Substitutions in a nanobody against FliW

The target was the flagellar assembly factor FliW from Chromatiaceae.

Target sequence: MADEERIAAEAPEELTFPNGIPGFEDHTQYRLTYSDIEAGRVYRLQSCTSPDAIFTLVEPTLYSLNYELQLTDEEEALLQAEHPEQILVLLIVWKPETPSPDNPGLHANITGPILINAEKGLGLQKVIDNPKLALNISA

Starting nanobody, numbered sequentially rather than by an antibody scheme: QLQLVESGGGLVQAGGSLRLSCTASGSTISMGWFRQGPGKEREFVAYIFTDDGSAYYADSVKGRFTISRDNAKNTLYLQMNSLKSEDTAVYYCAALDDNDIFGYVWGKGTRVTVSS

Folding the sequences together gives this model.
């Protein structure tokens, strides 16, 4: 049983985004894959029906970012979430043409994290209206 | 760095067939074909996931084109049948690199010209 779960964890995960992703609302079926590189784990979320809907994702902790998210009742229902620990939080990233003076590396969509309940195969993009959360310097 | 080498382009009459090949130098998550016709933006043609061989096609080529991959040779193919003049384009092989976190890595392209 444990061996079979480990093998299943290596296969690409198929996810349903019941409301799609903003800008790509008519794409609800995605595959989540990942690669381990020197910097850490990188995920790719690619539409099963249209390859132009593809996103590169990283965990916030790769950049010392800590999220304190409260899900609405609707978001909890969409994700079938029972506890916050079930939810994987990932950030869409891209390489900027003009490097930021503060962080010349990757840009991340910190106001629109991707939330995934991998156990249920469900996801959504949460839009944060007031990002008062700290992009904290972890001590 | 992942490199992609395409071949198989050429001149073909409408209704004819042509097979494109693309060999990748390293590990990929998925591979695909895109094309750019005269005066047009680059558009999706077909892609295939390396792990399970799931394949996806643009509506304009469904039923005429077949994408496939030889995993042992790390080579992607596009079989193009029933070619039309609107299929005239430079065809680009593209791959999601298992070791690079951004976008597709692209080949240099191979030209396909369909004469009427």
């Amino acid at each position: 049983m444990a061996d079979e779960e480990r093998i299943a964890a290596e296969a690409p995960e198929e996810l349903t985004f019941p409301n799609g992703i903003p800008g790509f609302e008519d794409h609800t079926q995605y595959r989540l894959t990942y690669s381990d590189i020197e910097a850490g784990r990188v995920y790719r979320l690619q539409s099963c029906t249209s390859p132009d809907a593809i996103f590169t994702l990283v965990e916030p902790t790769l950049y010392s970012l800590n999220y304190e998210l409260q899900l609405t009742d609707e978001e909890e229902a969409l994700l079938q979430a029972e506890h916050p620990e079930q939810i994987l939080v990932l950030l869409i990233v891209w390489k900027p043409e003009t490097p930021s003076p503060d962080n010349p590396g990757l840009h991340a969509n910190i106001t629109g994290p991707i939330l995934i309940n991998a156990e249920k195969g469900l996801g959504l993009q949460k839009v944060i209206d007031n990002p008062k959360l700290a992009l904290n310097i972890s001590a | 760095q992942l490199q992609l080498v395409e071949s198989g382009g050429g001149l073909v009459q409408a209704g004819g067939s042509l097979r494109l090949s693309c060999t990748a130098s390293g590990s990929t998550i998925s591979m695909g074909w895109f094309r750019q016709g005269p005066g047009k933006e680059r558009e999706f043609v077909a892609y295939i996931f390396t792990d399970d061989g799931s394949a996806y096609y643009a509506d304009s080529v469904k039923g005429r084109f077949t994408i496939s991959r030889d995993n042992a040779k790390n080579t992607l193919y596009l079989q193009m049948n029933s070619l039309k003049s609107e299929d005239t384009a430079v065809y680009y092989c593209a791959a999601l690199d298992d070791n690079d976190i951004f976008g597709y890595v692209w080949g240099k392209g191979t030209r396909v010209t369909v004469s009427s």

All structures and changes in binding described here were computed, not measured.

The first mutant changed the nanobody's Phe49 to Arg in CDR2, the second binding loop. The starting design had no reliable pose on FliW, so the partners of Phe49 were unknown. The substitution was expected to hurt, and the starting design remained the template. The mutant could not be placed reliably either, leaving no contacts to explain the result.

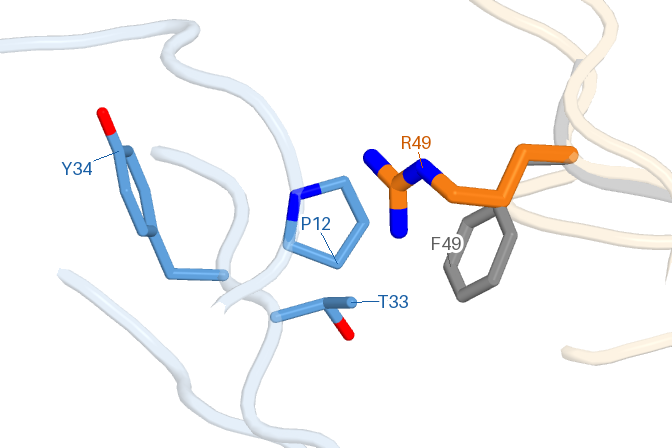
Phe49 to Arg near FliW's Pro12, Thr33 and Tyr34, with the old binder laid onto the new pose, the old side chain gray, the new one orange and target residues blue. Throughout, dashed lines are the polar contacts of just the one model drawn; only those that persist from model to model count as bonds in the text.

In the same loop, Asp51 to Trp replaced a small acid, also without assignable contacts, with a large aromatic group. This too was expected to hurt. The pose stayed uncertain and offered no structural reason.

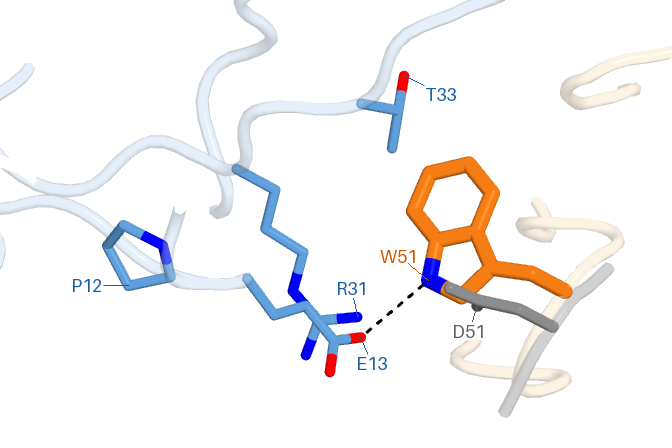
Asp51 to Trp, with FliW's Pro12, Glu13, Arg31 and Thr33.

Tyr56 to Phe removed a hydroxyl just beyond CDR2, from a residue whose partners were likewise unknown. The prediction was that it would hurt, so tyrosine stayed. The hydroxyl may have been useful, but neither model was dependable enough to show how.

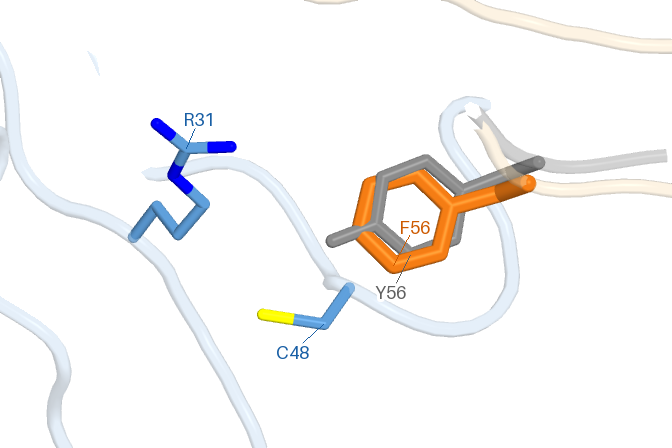
Tyr56 to Phe, with FliW's Arg31 and Cys48.

In CDR1, Ser30 to Thr added a methyl group to a serine with no established contacts. It was expected to help, and this mutant became the template. The nanobody now took a defined pose, with Thr30 grazing FliW's Gln46. So light a contact explained little, though the branched side chain may have steadied the loop while keeping a hydroxyl near the glutamine.

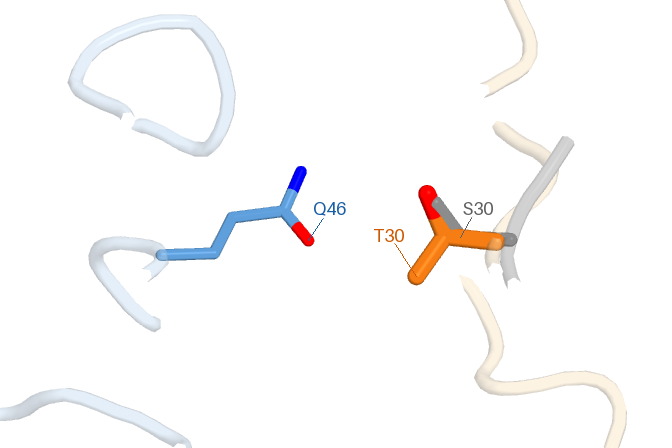
Ser30 to Thr, with FliW's Gln46.

Ser54 to Arg altered a CDR2 residue that only brushed the target's Arg31. Expected to help, the substitution was carried forward alongside Thr30. Arg54 formed a salt bridge with Glu14 on a FliW strand. The gain probably came from a long, positive side chain reaching an acid that serine had left unpaired.

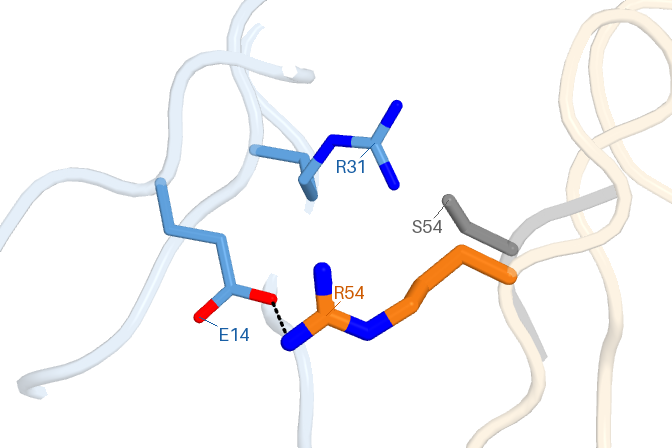
Ser54 to Arg, with FliW's Glu14 and Arg31.

Asp51 to Ser removed a CDR2 charge that lay in marginal contact with FliW's Arg31. This was expected to help, and Ser51 joined the template. The serine had no lasting contact with the target, but the nanobody's Tyr56 now rested against Arg31. The benefit therefore seemed indirect: a small, neutral residue may have let the loop settle in a way that bulky tryptophan, tried on an earlier template, had not.

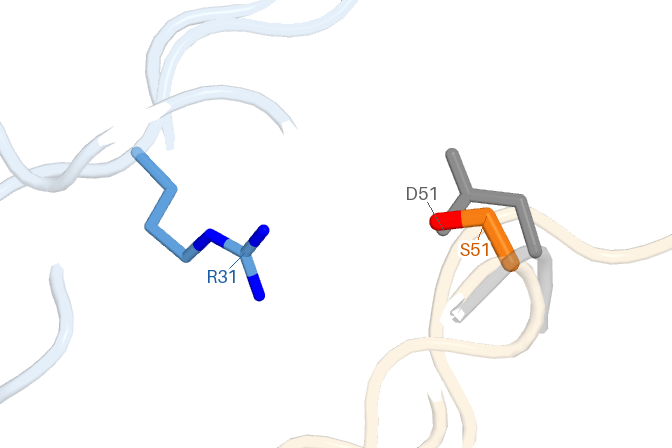
Asp51 to Ser, with FliW's Arg31.

The next mutant changed Tyr47 to Arg, just ahead of CDR2. The tyrosine hydrogen-bonded to the backbone of FliW's Ser47 and lay against Cys48 and Pro51 in the adjoining target loop. The substitution was expected to hurt badly. No reliable pose remained, suggesting that a flexible, charged chain could not stand in for the flat ring and its hydroxyl.

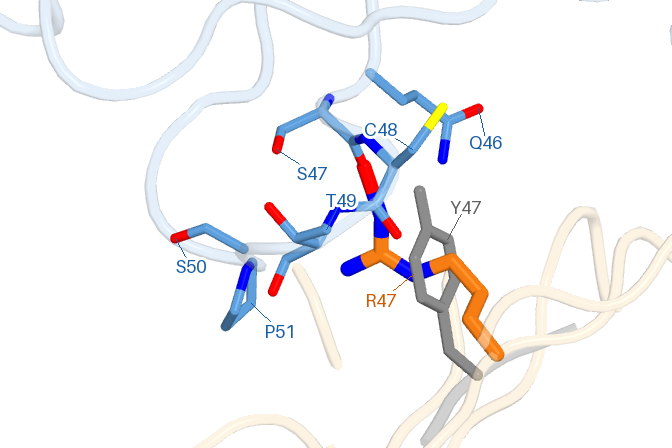
Tyr47 to Arg, with the FliW stretch from Gln46 to Pro51.

In CDR3, Asp97 to Glu lengthened a residue that made a backbone hydrogen bond with the target's Arg44. Although the charge was preserved, the change was expected to hurt greatly. Glu97 scarcely reached Arg44. The nanobody's Tyr104 gained a hydrogen bond to FliW's Gln46, but Thr30, Phe34 and Tyr56 lost their packing on the target's Gln46, Asp52 and Glu14, respectively. The extra length probably reshaped the loop and shifted the wider interface.

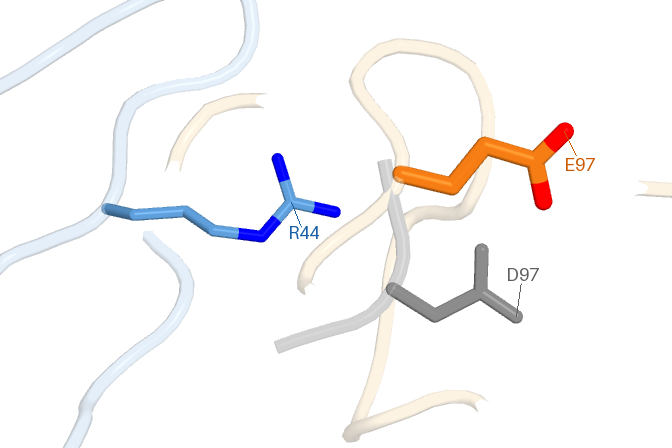
Asp97 to Glu, with FliW's Arg44.

Asp98 to Ala trimmed the neighboring CDR3 residue, which hydrogen-bonded to FliW's Ser35. It was expected to make little difference, and the template kept its aspartate. Ala98 had no persistent target contact, and the nanobody's Asp52 came close to a like charge, FliW's Glu13. The bond to Ser35 apparently contributed little, as is common when water can replace a polar partner.

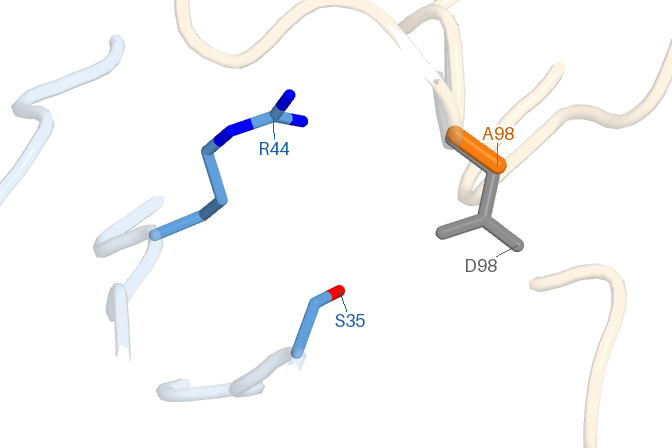
Asp98 to Ala, with FliW's Ser35 and Arg44.

Further along CDR3 came Ile101 to Phe. The isoleucine sat against FliW's Val42 and made backbone hydrogen bonds with Arg44 and Thr56. This substitution was expected to hurt severely. Phe101 kept the contacts with Val42 and Thr56 and reached the target's Ser35 and Ile37, while the nanobody's Phe49 met FliW's Pro12. However, the bond to Arg44 disappeared, as did the packing of Thr30, Tyr56 and Leu96 on the target's Gln46, Glu14 and Arg44. The larger ring seemed to win its new contacts by displacing more valuable ones.

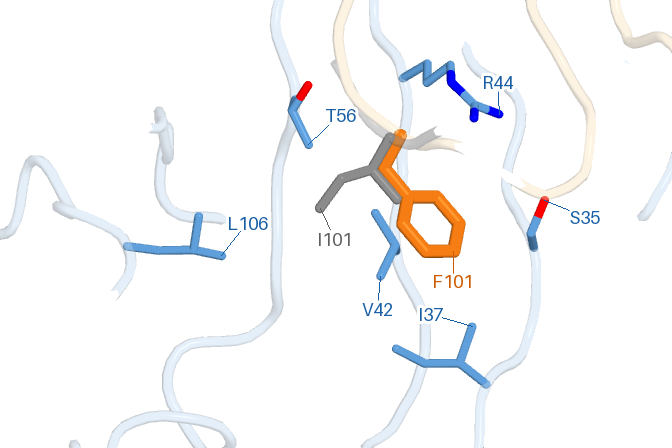
Ile101 to Phe, with FliW's Ser35, Ile37, Val42, Arg44, Thr56 and Leu106.

Thr30 to Tyr put an aromatic ring in CDR1, where the template's threonine by now both packed against FliW's Gln46 and hydrogen-bonded to it. The change was expected to hurt a great deal. The mutant had no trustworthy pose. Given the earlier gain from serine to threonine, the site probably had room for a methyl group but not for a ring.

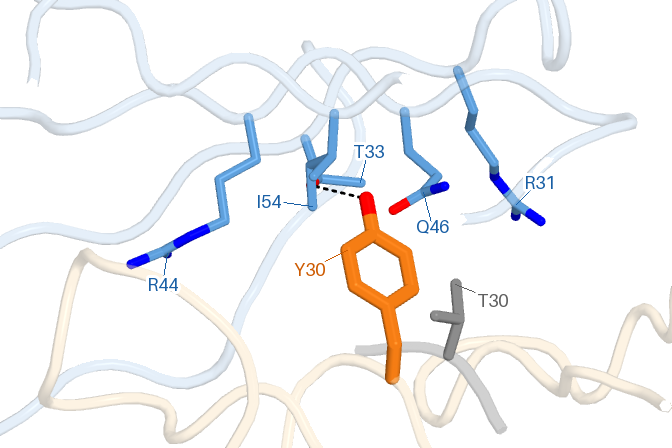
Thr30 to Tyr, with FliW's Arg31, Thr33, Arg44, Gln46 and Ile54.

Asp97 to Val placed a branched, nonpolar side chain on the CDR3 residue that had a backbone bond with FliW's Arg44. Valine was expected to hurt markedly. That bond survived, and the nanobody's Ile101 gained packing on Arg44. Tyr104, however, left the target's Asp52 and Ile54 and hydrogen-bonded to Gln46, against which Thr30 no longer packed. Glutamate had caused similar changes around Gln46, so aspartate may have been needed to hold CDR3 in shape.

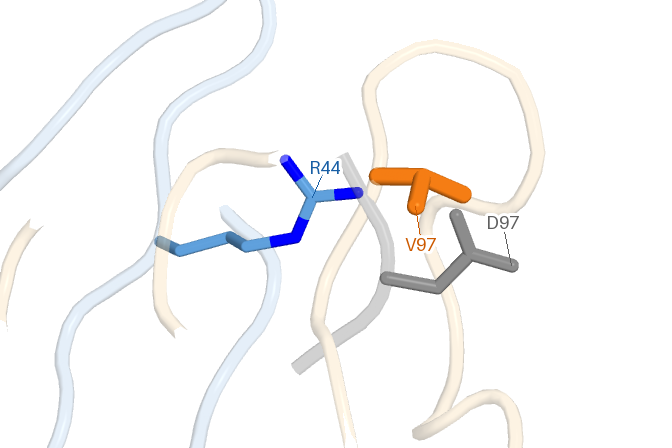
Asp97 to Val, with FliW's Arg44.

Tyr47 to Asn put a short amide in place of the ring that contacted FliW's Ser47, Cys48 and Pro51. The substitution was expected to hurt. Asn47 retained only the contact with Pro51. Elsewhere, the nanobody's Tyr56 gained a hydrogen bond to the target's Arg31, and Thr30 lost its packing on Gln46. Asparagine was less disruptive than arginine, but was probably too short to cover the loop and reach the backbone as tyrosine did.

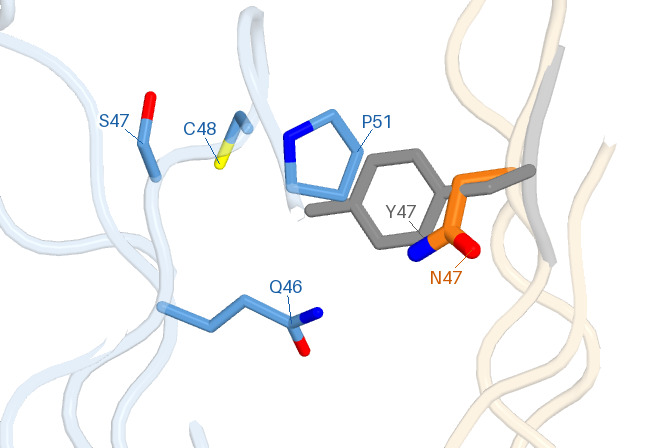
Tyr47 to Asn, with FliW's Gln46, Ser47, Cys48 and Pro51.

Near the end of CDR3, Tyr104 to Asn replaced a ring that lay against the target's Asp52 and Ile54. This was expected to hurt considerably. Asn104 made no stable contact with FliW, and the nanobody's Thr30, Tyr56 and Leu96 lost their packing on the target's Gln46, Glu14 and Arg44. The ring's broad surface likely helped to seat the whole binding face.

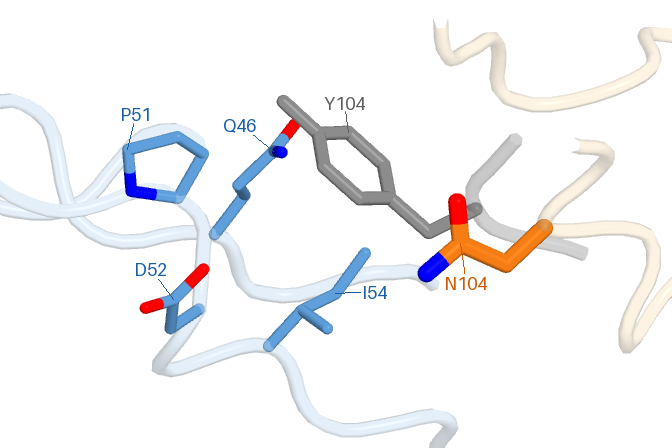
Tyr104 to Asn, with FliW's Gln46, Pro51, Asp52 and Ile54.

Ile29 to Asp introduced an acid into CDR1, where isoleucine rested on FliW's Thr33 and Arg44. Despite the nearby positive charge, the substitution was expected to hurt badly. The pose became uncertain. Arginine has a hydrocarbon stem as well as a charged tip, and nonpolar packing here was probably worth more than a possible salt bridge.

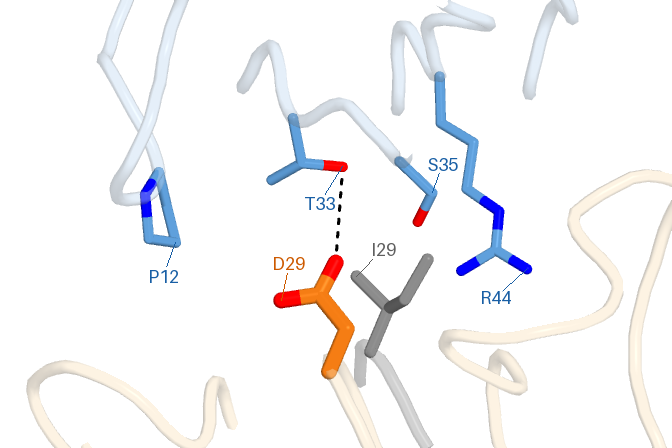
Ile29 to Asp, with FliW's Pro12, Thr33, Ser35 and Arg44.

Phe49 to Trp enlarged a CDR2 ring that, in this template, lay against the target's Arg31 and Thr33. The larger ring was expected to help, and the mutant became the template. Trp49 kept both contacts and added FliW's Pro12 and Gln46. The nanobody's Ile101 also gained packing on the target's Thr56, while Tyr56 lost its packing on Glu14. The indole probably covered this patch more fully, with a flat surface that the arginine tried in the starting design lacked.

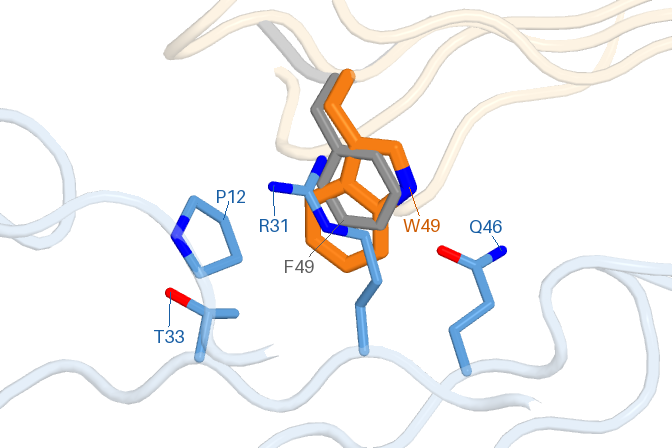
Phe49 to Trp, with FliW's Pro12, Arg31, Thr33 and Gln46.

Ile29 to Pro changed the CDR1 residue that still packed against FliW's Arg44. Proline was expected to hurt greatly. It only skimmed Arg44, the neighboring Thr30 lost both its bond and its packing with the target's Gln46, and the nanobody's Phe44 came away from FliW's Thr49. New hydrogen bonds from Tyr47 to the target's Cys48 backbone and from Tyr104 to Gln46 did not compensate. Like aspartate, proline lacked isoleucine's nonpolar reach, and its rigid backbone may also have distorted the loop.

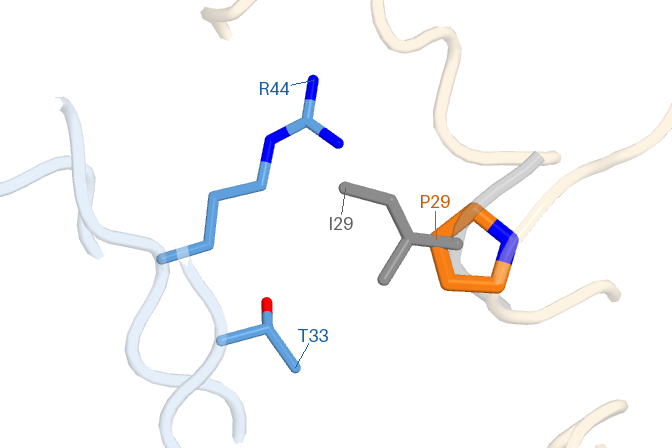
Ile29 to Pro, with FliW's Thr33 and Arg44.

The best design of the series combined Ser30 to Thr, Phe49 to Trp, Asp51 to Ser and Ser54 to Arg. Together these substitutions were expected to help greatly relative to the start, and the interface was modelled with confidence.

Final sequence: QLQLVESGGGLVQAGGSLRLSCTASGSTITMGWFRQGPGKEREFVAYIWTSDGRAYYADSVKGRFTISRDNAKNTLYLQMNSLKSEDTAVYYCAALDDNDIFGYVWGKGTRVTVSS

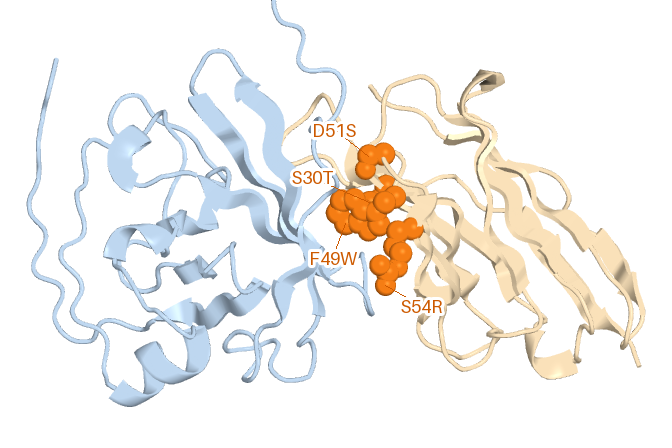
The whole final complex, with FliW pale blue, the nanobody pale orange and the side chains that differ from the start as orange spheres.

Against FliW, the predictions favored a binder that covered the target's strands and adjoining loops with well-fitted aromatic rings: Trp49 over Pro12, Arg31, Thr33 and Gln46, Tyr47 along Ser47, Cys48 and Pro51, and Tyr104 on Asp52 and Ile54. They also favored polar partners for two target residues, a compact Thr30 for Gln46 and a positive Arg54 for Glu14, to which the binder's Tyr56 hydrogen-bonded as well. At binder position 51, small, neutral serine did best.

FliW's Arg44 was the hub of the modelled interface. The binder's nonpolar Ile29 and Leu96 packed against it, while Asp97, Asp100, Ile101 and Gly103 made backbone hydrogen bonds with it. Other contacts went untested, including the binder's Phe102 against the target's Thr56, Val93 to Lys95 and Leu106, its Phe34 and Phe44 around Pro51, and its Asp52 salt bridge with Arg31. The predictions favored keeping binder Asp97 and Ile101 as they were, and avoiding a bulky ring at 30, an acid or proline at 29, and loss of the tyrosines at 47, 56 and 104.